Interviewer: The target is the YkgJ family cysteine cluster protein from Aminithiophilus ramosus.

Target sequence: MDGPKSDKPWWWTGLKFECLGCGRCCRGEPGAIWFTEEEERMLAARIASNLEEFRRRYVTGRYGRPSIVEKANGECRLLDGATGRCTVYGLRPLQCRLFPFWPSLLASPRAWMEESRRCPGMNQGKEHSGEEIAALL

Starting nanobody, numbered sequentially along the chain: QVQLVETGGGLVQAGGSLRLSCATSGFISYPDLVGWYRQAPGKERELVASILGRDGTSYADSVKGRFTISRDNAKNTISLEMNSLKPDDTAVYYCNIIRPGRRDDNNWGQGTQVTVSS

Designer: All the structures and binding outcomes here are computed by a model, and none is measured.

Interviewer: What happens with S58Y in CDR2 and D105G in CDR3?

Designer: This mutant outperforms the start in silico and becomes the running best. Tyr58 lies against target Arg65, as serine did, while Gly105 gives up a faint touch on target Tyr63. The pose shifts: binder Ser29 gains a hydrogen bond to the target's Leu137 backbone, and binder Asp32 and Arg99 reach target Pro103. Neither swap can take the credit alone.

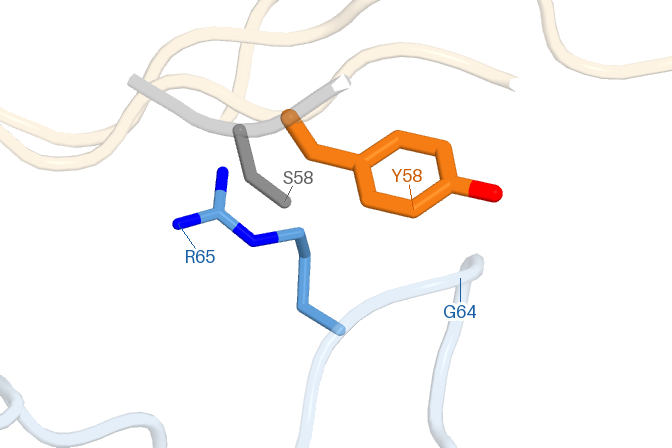
S58Y beside target Gly64 and Arg65, with the old side chain gray, the new one orange and target residues blue. Each close-up shows one of several predicted models, with close polar atoms joined by dashes; only those that persist from model to model count as bonds in the text.

Interviewer: And L33H, in CDR1?

Designer: It is expected to reduce affinity sharply. Leu33 rests against target Trp34 and Arg65, whereas histidine yields no reliable pose. A polar ring may be a poor substitute for a hydrophobic chain beside the tryptophan.

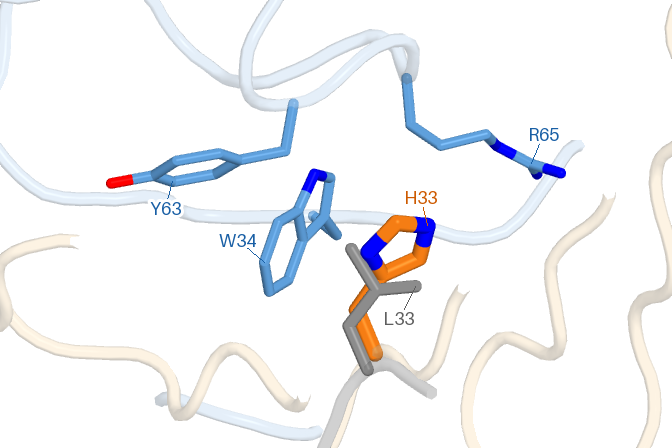
L33H with target Trp34, Tyr63 and Arg65.

Interviewer: What does L52R do in CDR2?

Designer: It is expected to enhance affinity, and joins the running best. Leucine simply leans on target Trp34. Arginine keeps that contact and adds hydrogen bonds to the Trp34 backbone and to target Gln95. Its long stem probably does leucine's job while its tip reaches polar partners that leucine cannot use.

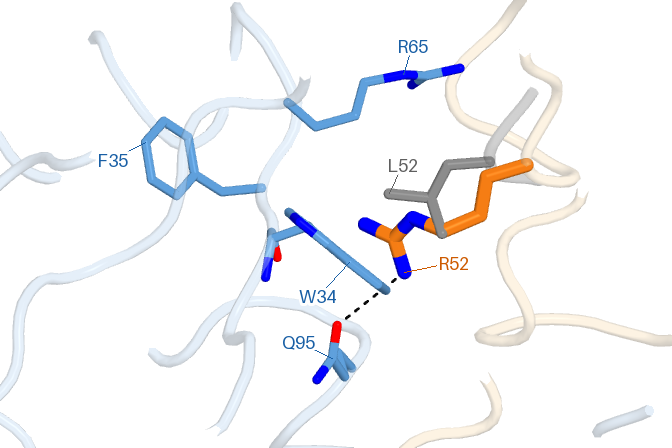
L52R among target Trp34, Phe35, Arg65 and Gln95.

Interviewer: How about P31V, in CDR1?

Designer: That mutant underperforms badly in silico. Pro31 nestles against target Gln95 and Trp102, and with valine the complex cannot be placed with confidence. Proline restricts the backbone, so it may hold the loop in a shape that fits here.

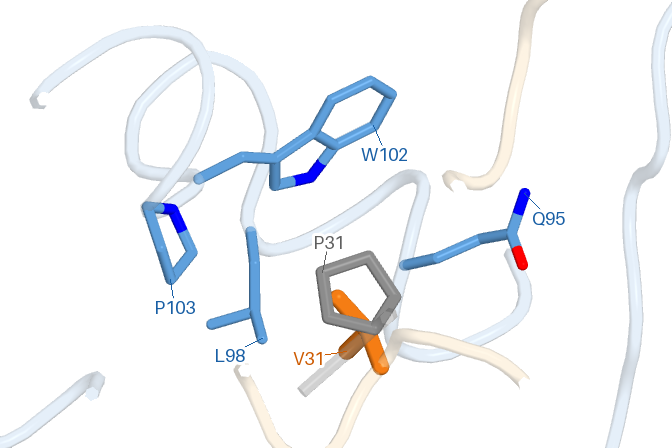
P31V near target Gln95, Leu98, Trp102 and Pro103.

Interviewer: And I98M, in CDR3?

Designer: Predicted affinity is about the same, so isoleucine stays. Both side chains contact target Trp34 and Tyr63, suggesting that these rings accept either a branched or a flexible hydrophobic partner of this size.

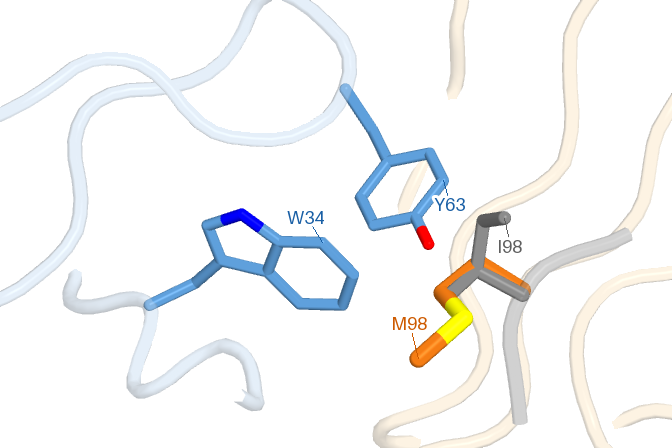
I98M with target Trp34 and Tyr63.

Interviewer: What comes of Y30L in CDR1?

Designer: The swap is expected to reduce affinity greatly. Tyr30 lies across target Leu94, Gln95 and Leu98, all helical residues, while leucine gives no trustworthy pose. Hydrophobic character alone seems insufficient, perhaps because this surface needs a broad, flat partner.

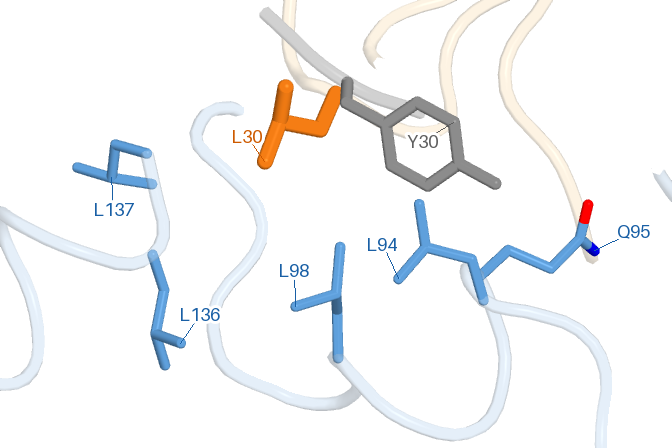
Y30L near target Leu94, Gln95, Leu98, Leu136 and Leu137.

Interviewer: What about Y30H together with R99S in CDR3?

Designer: The pair underperforms in silico. His30 still meets target Leu94 and Leu98 but loses Gln95. Ser99 gives up arginine's contact with target Pro103 and only grazes Ser104. Binder Ser50 also loses its hydrogen bonds to target Arg65. The smaller side chains may cover the surface less well, though their effects cannot be separated.

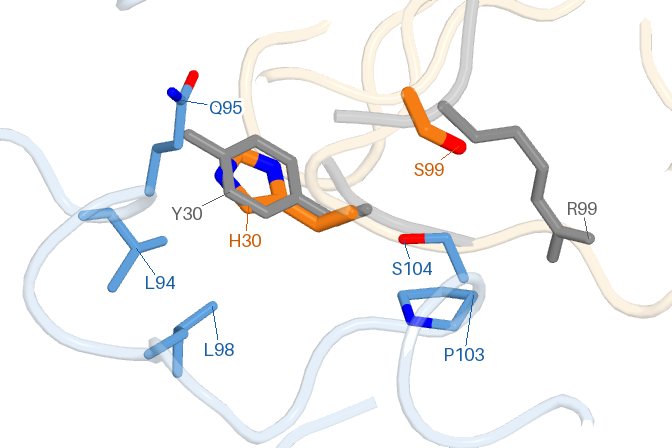
Y30H and R99S with target Leu94, Gln95, Leu98, Pro103 and Ser104.

Interviewer: And Y30R alone?

Designer: It underperforms by a wide margin in silico. No dependable pose emerges to compare with tyrosine's fit on target Leu94, Gln95 and Leu98. A flexible, charged chain plausibly suits those leucines poorly.

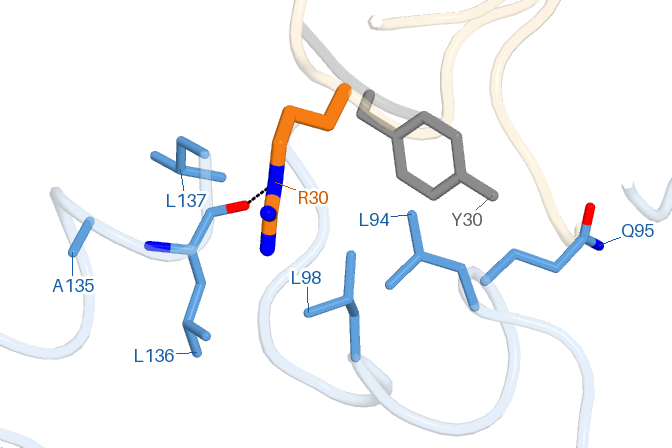
Y30R near target Leu94, Gln95, Leu98 and Ala135 to Leu137.

Interviewer: How does P31M fare?

Designer: It is expected to reduce affinity steeply. Methionine retains target Gln95 and Trp102 and adds Pro103, but its neighbours suffer. Binder Tyr30 loses target Leu94 and Gln95, and binder Ser29 loses its bond to target Leu137. The extra reach appears to disturb the seating of CDR1.

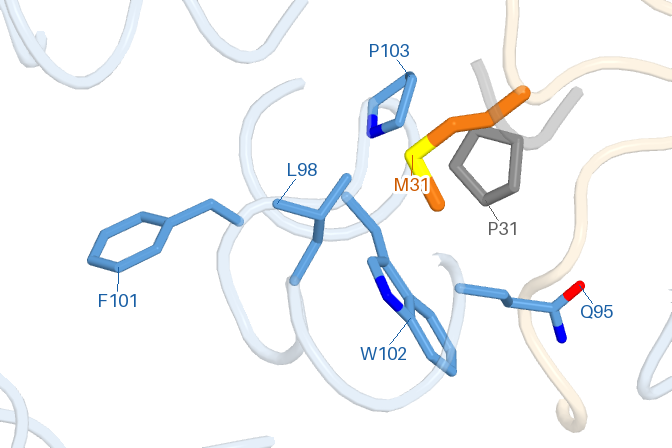
P31M among target Gln95, Leu98, Phe101, Trp102 and Pro103.

Interviewer: And P31I?

Designer: This mutant underperforms severely in silico. Isoleucine keeps proline's partners and adds target Leu94, yet binder Ser29 and Tyr30 suffer the same losses as with methionine. A new contact at one position evidently need not repay what the surrounding loop gives up.

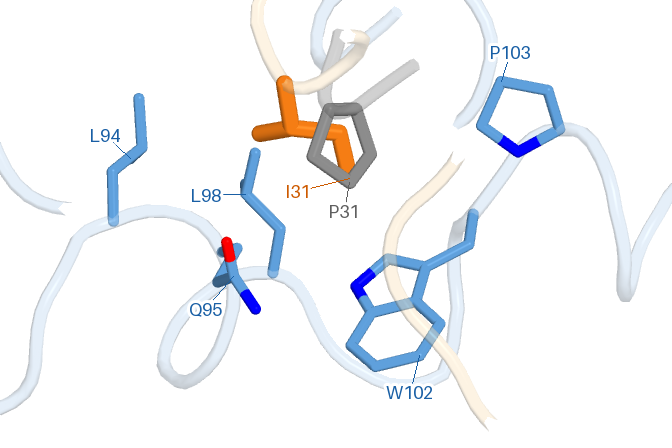
P31I with target Leu94, Gln95, Leu98, Trp102 and Pro103.

Interviewer: What does Y30F do?

Designer: It performs about level in silico, and tyrosine stays. Phenylalanine covers the same target residues, Leu94, Gln95 and Leu98, while binder Asp55 gains a salt bridge to target Arg65. The six-membered aromatic ring seems to matter much more than the hydroxyl.

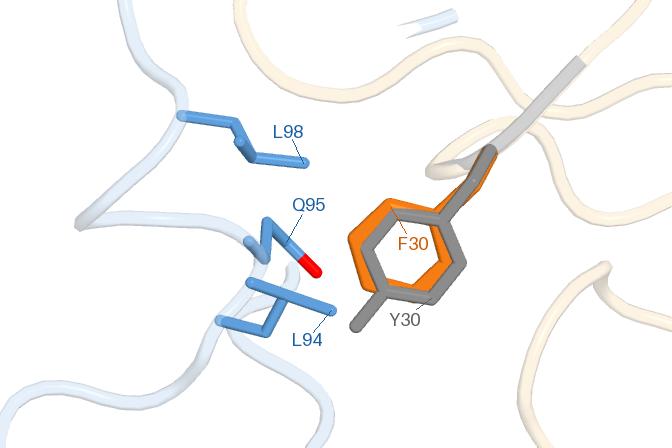
Y30F beside target Leu94, Gln95 and Leu98.

Interviewer: What about P31F?

Designer: It is expected to reduce affinity heavily. Proline's fit against target Gln95 and Trp102 gives way to an uncertain pose. With valine, methionine and isoleucine also faring poorly, losing proline's shape is a likelier cause than bulk alone.

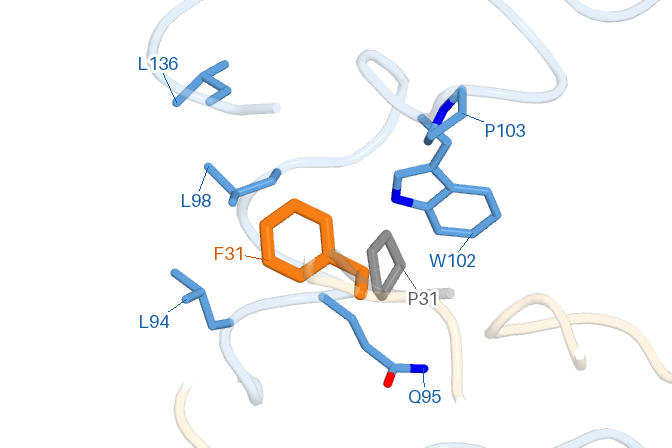
P31F near target Leu94, Gln95, Leu98, Trp102, Pro103 and Leu136.

Interviewer: And Y58L, in CDR2?

Designer: Expected affinity is essentially unchanged, so the swap is not kept. In the running best, Tyr58 only brushes target Gly64 and Arg65. Leucine settles against Arg65 without clear benefit, which suggests that a ring is optional here.

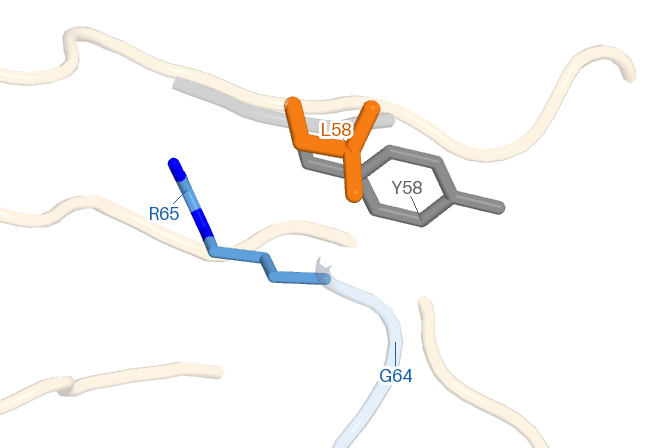
Y58L beside target Gly64 and Arg65.

Interviewer: How do R54Y in CDR2 and R99L in CDR3 fare together?

Designer: They underperform markedly in silico. Tyr54 stays on target Leu94 but lacks arginine's hydrogen bond to the target's Leu136 backbone, and Leu99 lets go of target Pro103. The pose shifts, with binder Phe27 and Ser29 losing target Leu137. Either arginine may help position the binder, but the pair doesn't reveal which.

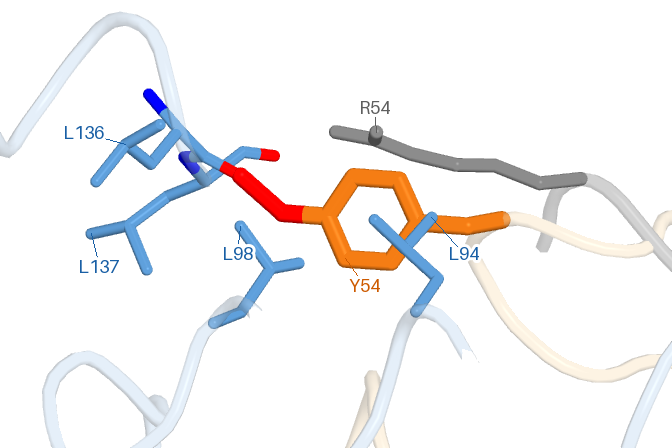
R54Y with target Leu94, Leu98, Leu136 and Leu137.

Interviewer: And R103F, in CDR3?

Designer: It outperforms in silico and is carried into the running best. Binder Arg103 has no lasting target contact by now, whereas phenylalanine lies against target Gly31, Ala32 and Tyr63. Those small loop residues probably leave room for a ring beside the tyrosine. The binder's framework Tyr37 also engages target Tyr63, although binder Ser50 loses its bonds to target Arg65.

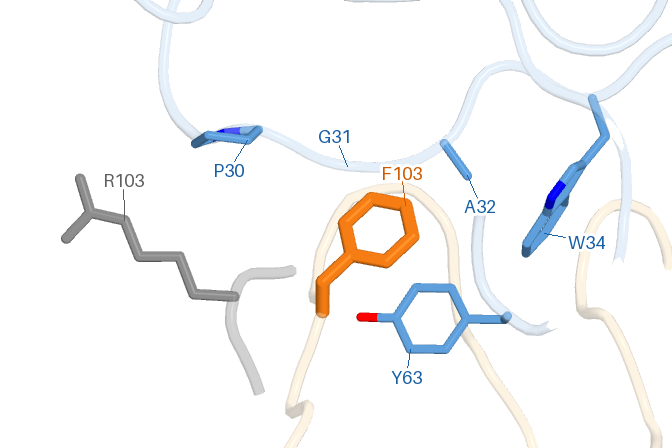
R103F, with the old binder laid onto the new pose, near target Pro30, Gly31, Ala32, Trp34 and Tyr63.

Interviewer: What happens when P31M is paired with P100F in CDR3?

Designer: Together they are expected to reduce affinity substantially. Met31 adds target Leu98 and Pro103. Phe100 keeps target Gln95 and Trp102 but loses Trp34 and a backbone hydrogen bond to Ser104. Binder Phe27 and Ser29 also lose target Leu137. Since P31M already fares poorly alone, the cost of P100F is unclear.

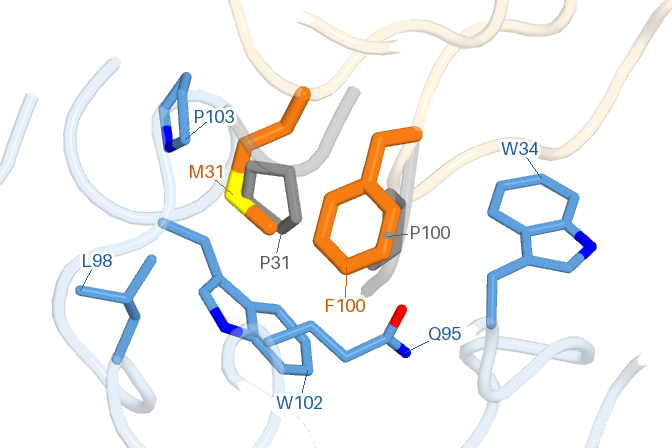
P100F and P31M among target Trp34, Gln95, Leu98, Trp102 and Pro103.

Interviewer: How about D55E in CDR2 with I98Y?

Designer: This mutant strongly underperforms in silico. Glu55 keeps target Thr36 and adds a salt bridge to Arg65, while Tyr98 retains target Trp34 and Tyr63, so their own contacts don't explain the result. Binder Tyr37 loses its hold on target Tyr63, possibly through crowding by the new ring, but neither swap is isolated.

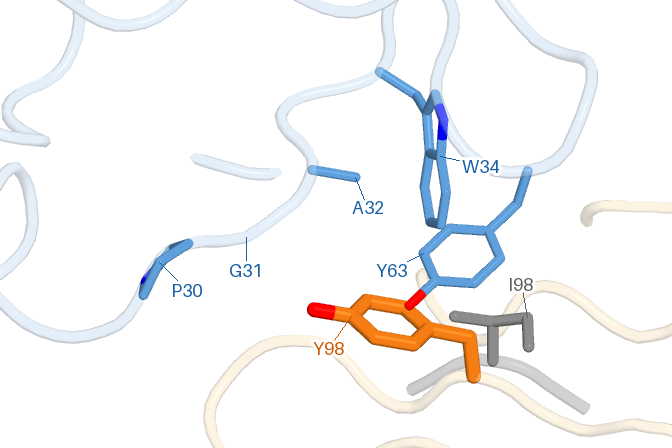
I98Y near target Pro30, Gly31, Ala32, Trp34 and Tyr63.

Interviewer: And Y58D with R102L in CDR3?

Designer: The pair is expected to reduce affinity by a large margin. Despite its opposite charge, Asp58 hardly reaches target Arg65, where tyrosine rested. Leu102 loses arginine's contact with target Ser104 and merely skims target Arg118. Binder Phe27 and Ser29 again part from target Leu137. Either swap could be responsible.

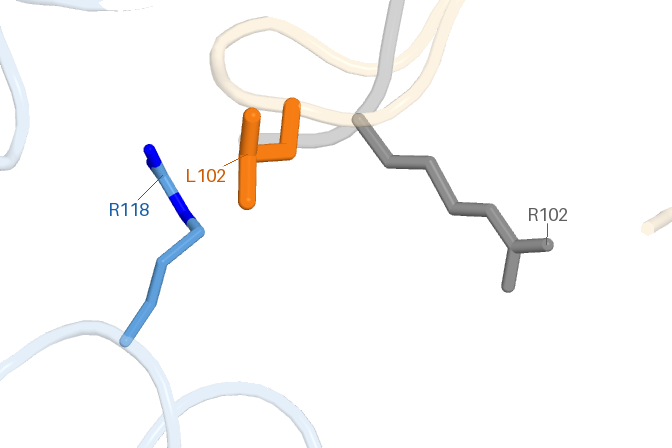
R102L, with the old binder laid onto the new pose, near target Arg118.

Interviewer: Which design is best overall?

Designer: The one carrying L52R, S58Y, R103F and D105G. It far outperforms the start in silico, and its interface is predicted with confidence.

Its sequence: QVQLVETGGGLVQAGGSLRLSCATSGFISYPDLVGWYRQAPGKERELVASIRGRDGTYYADSVKGRFTISRDNAKNTISLEMNSLKPDDTAVYYCNIIRPGRFDGNNWGQGTQVTVSS

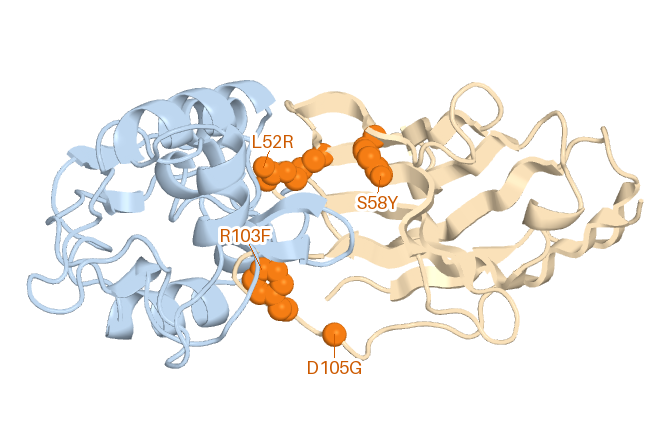
The whole final complex, with the target pale blue, the binder pale orange and side chains that differ from the start as orange spheres.

Interviewer: What does this target want from a binder?

Designer: In CDR1, the predictions favor tyrosine or phenylalanine at 30 against target Leu94 and Leu98, proline at 31 against target Gln95 and Trp102, and leucine over histidine at 33. Around target Trp34 and Tyr63, they favor arginine at 52 for both packing and hydrogen bonds, isoleucine or methionine at 98, and phenylalanine at 103. Position 58 accepts tyrosine or leucine.

Binder Pro100 and the arginines at 54, 99 and 102 look worth keeping, though that evidence comes only from paired swaps, as does the caution against Asp58 or Tyr98. The predictions argue most clearly against replacing binder Pro31, putting leucine or arginine at 30, or placing histidine at 33. They also disfavor gaining a local contact at the expense of CDR1's hold on target Leu94 and Leu137.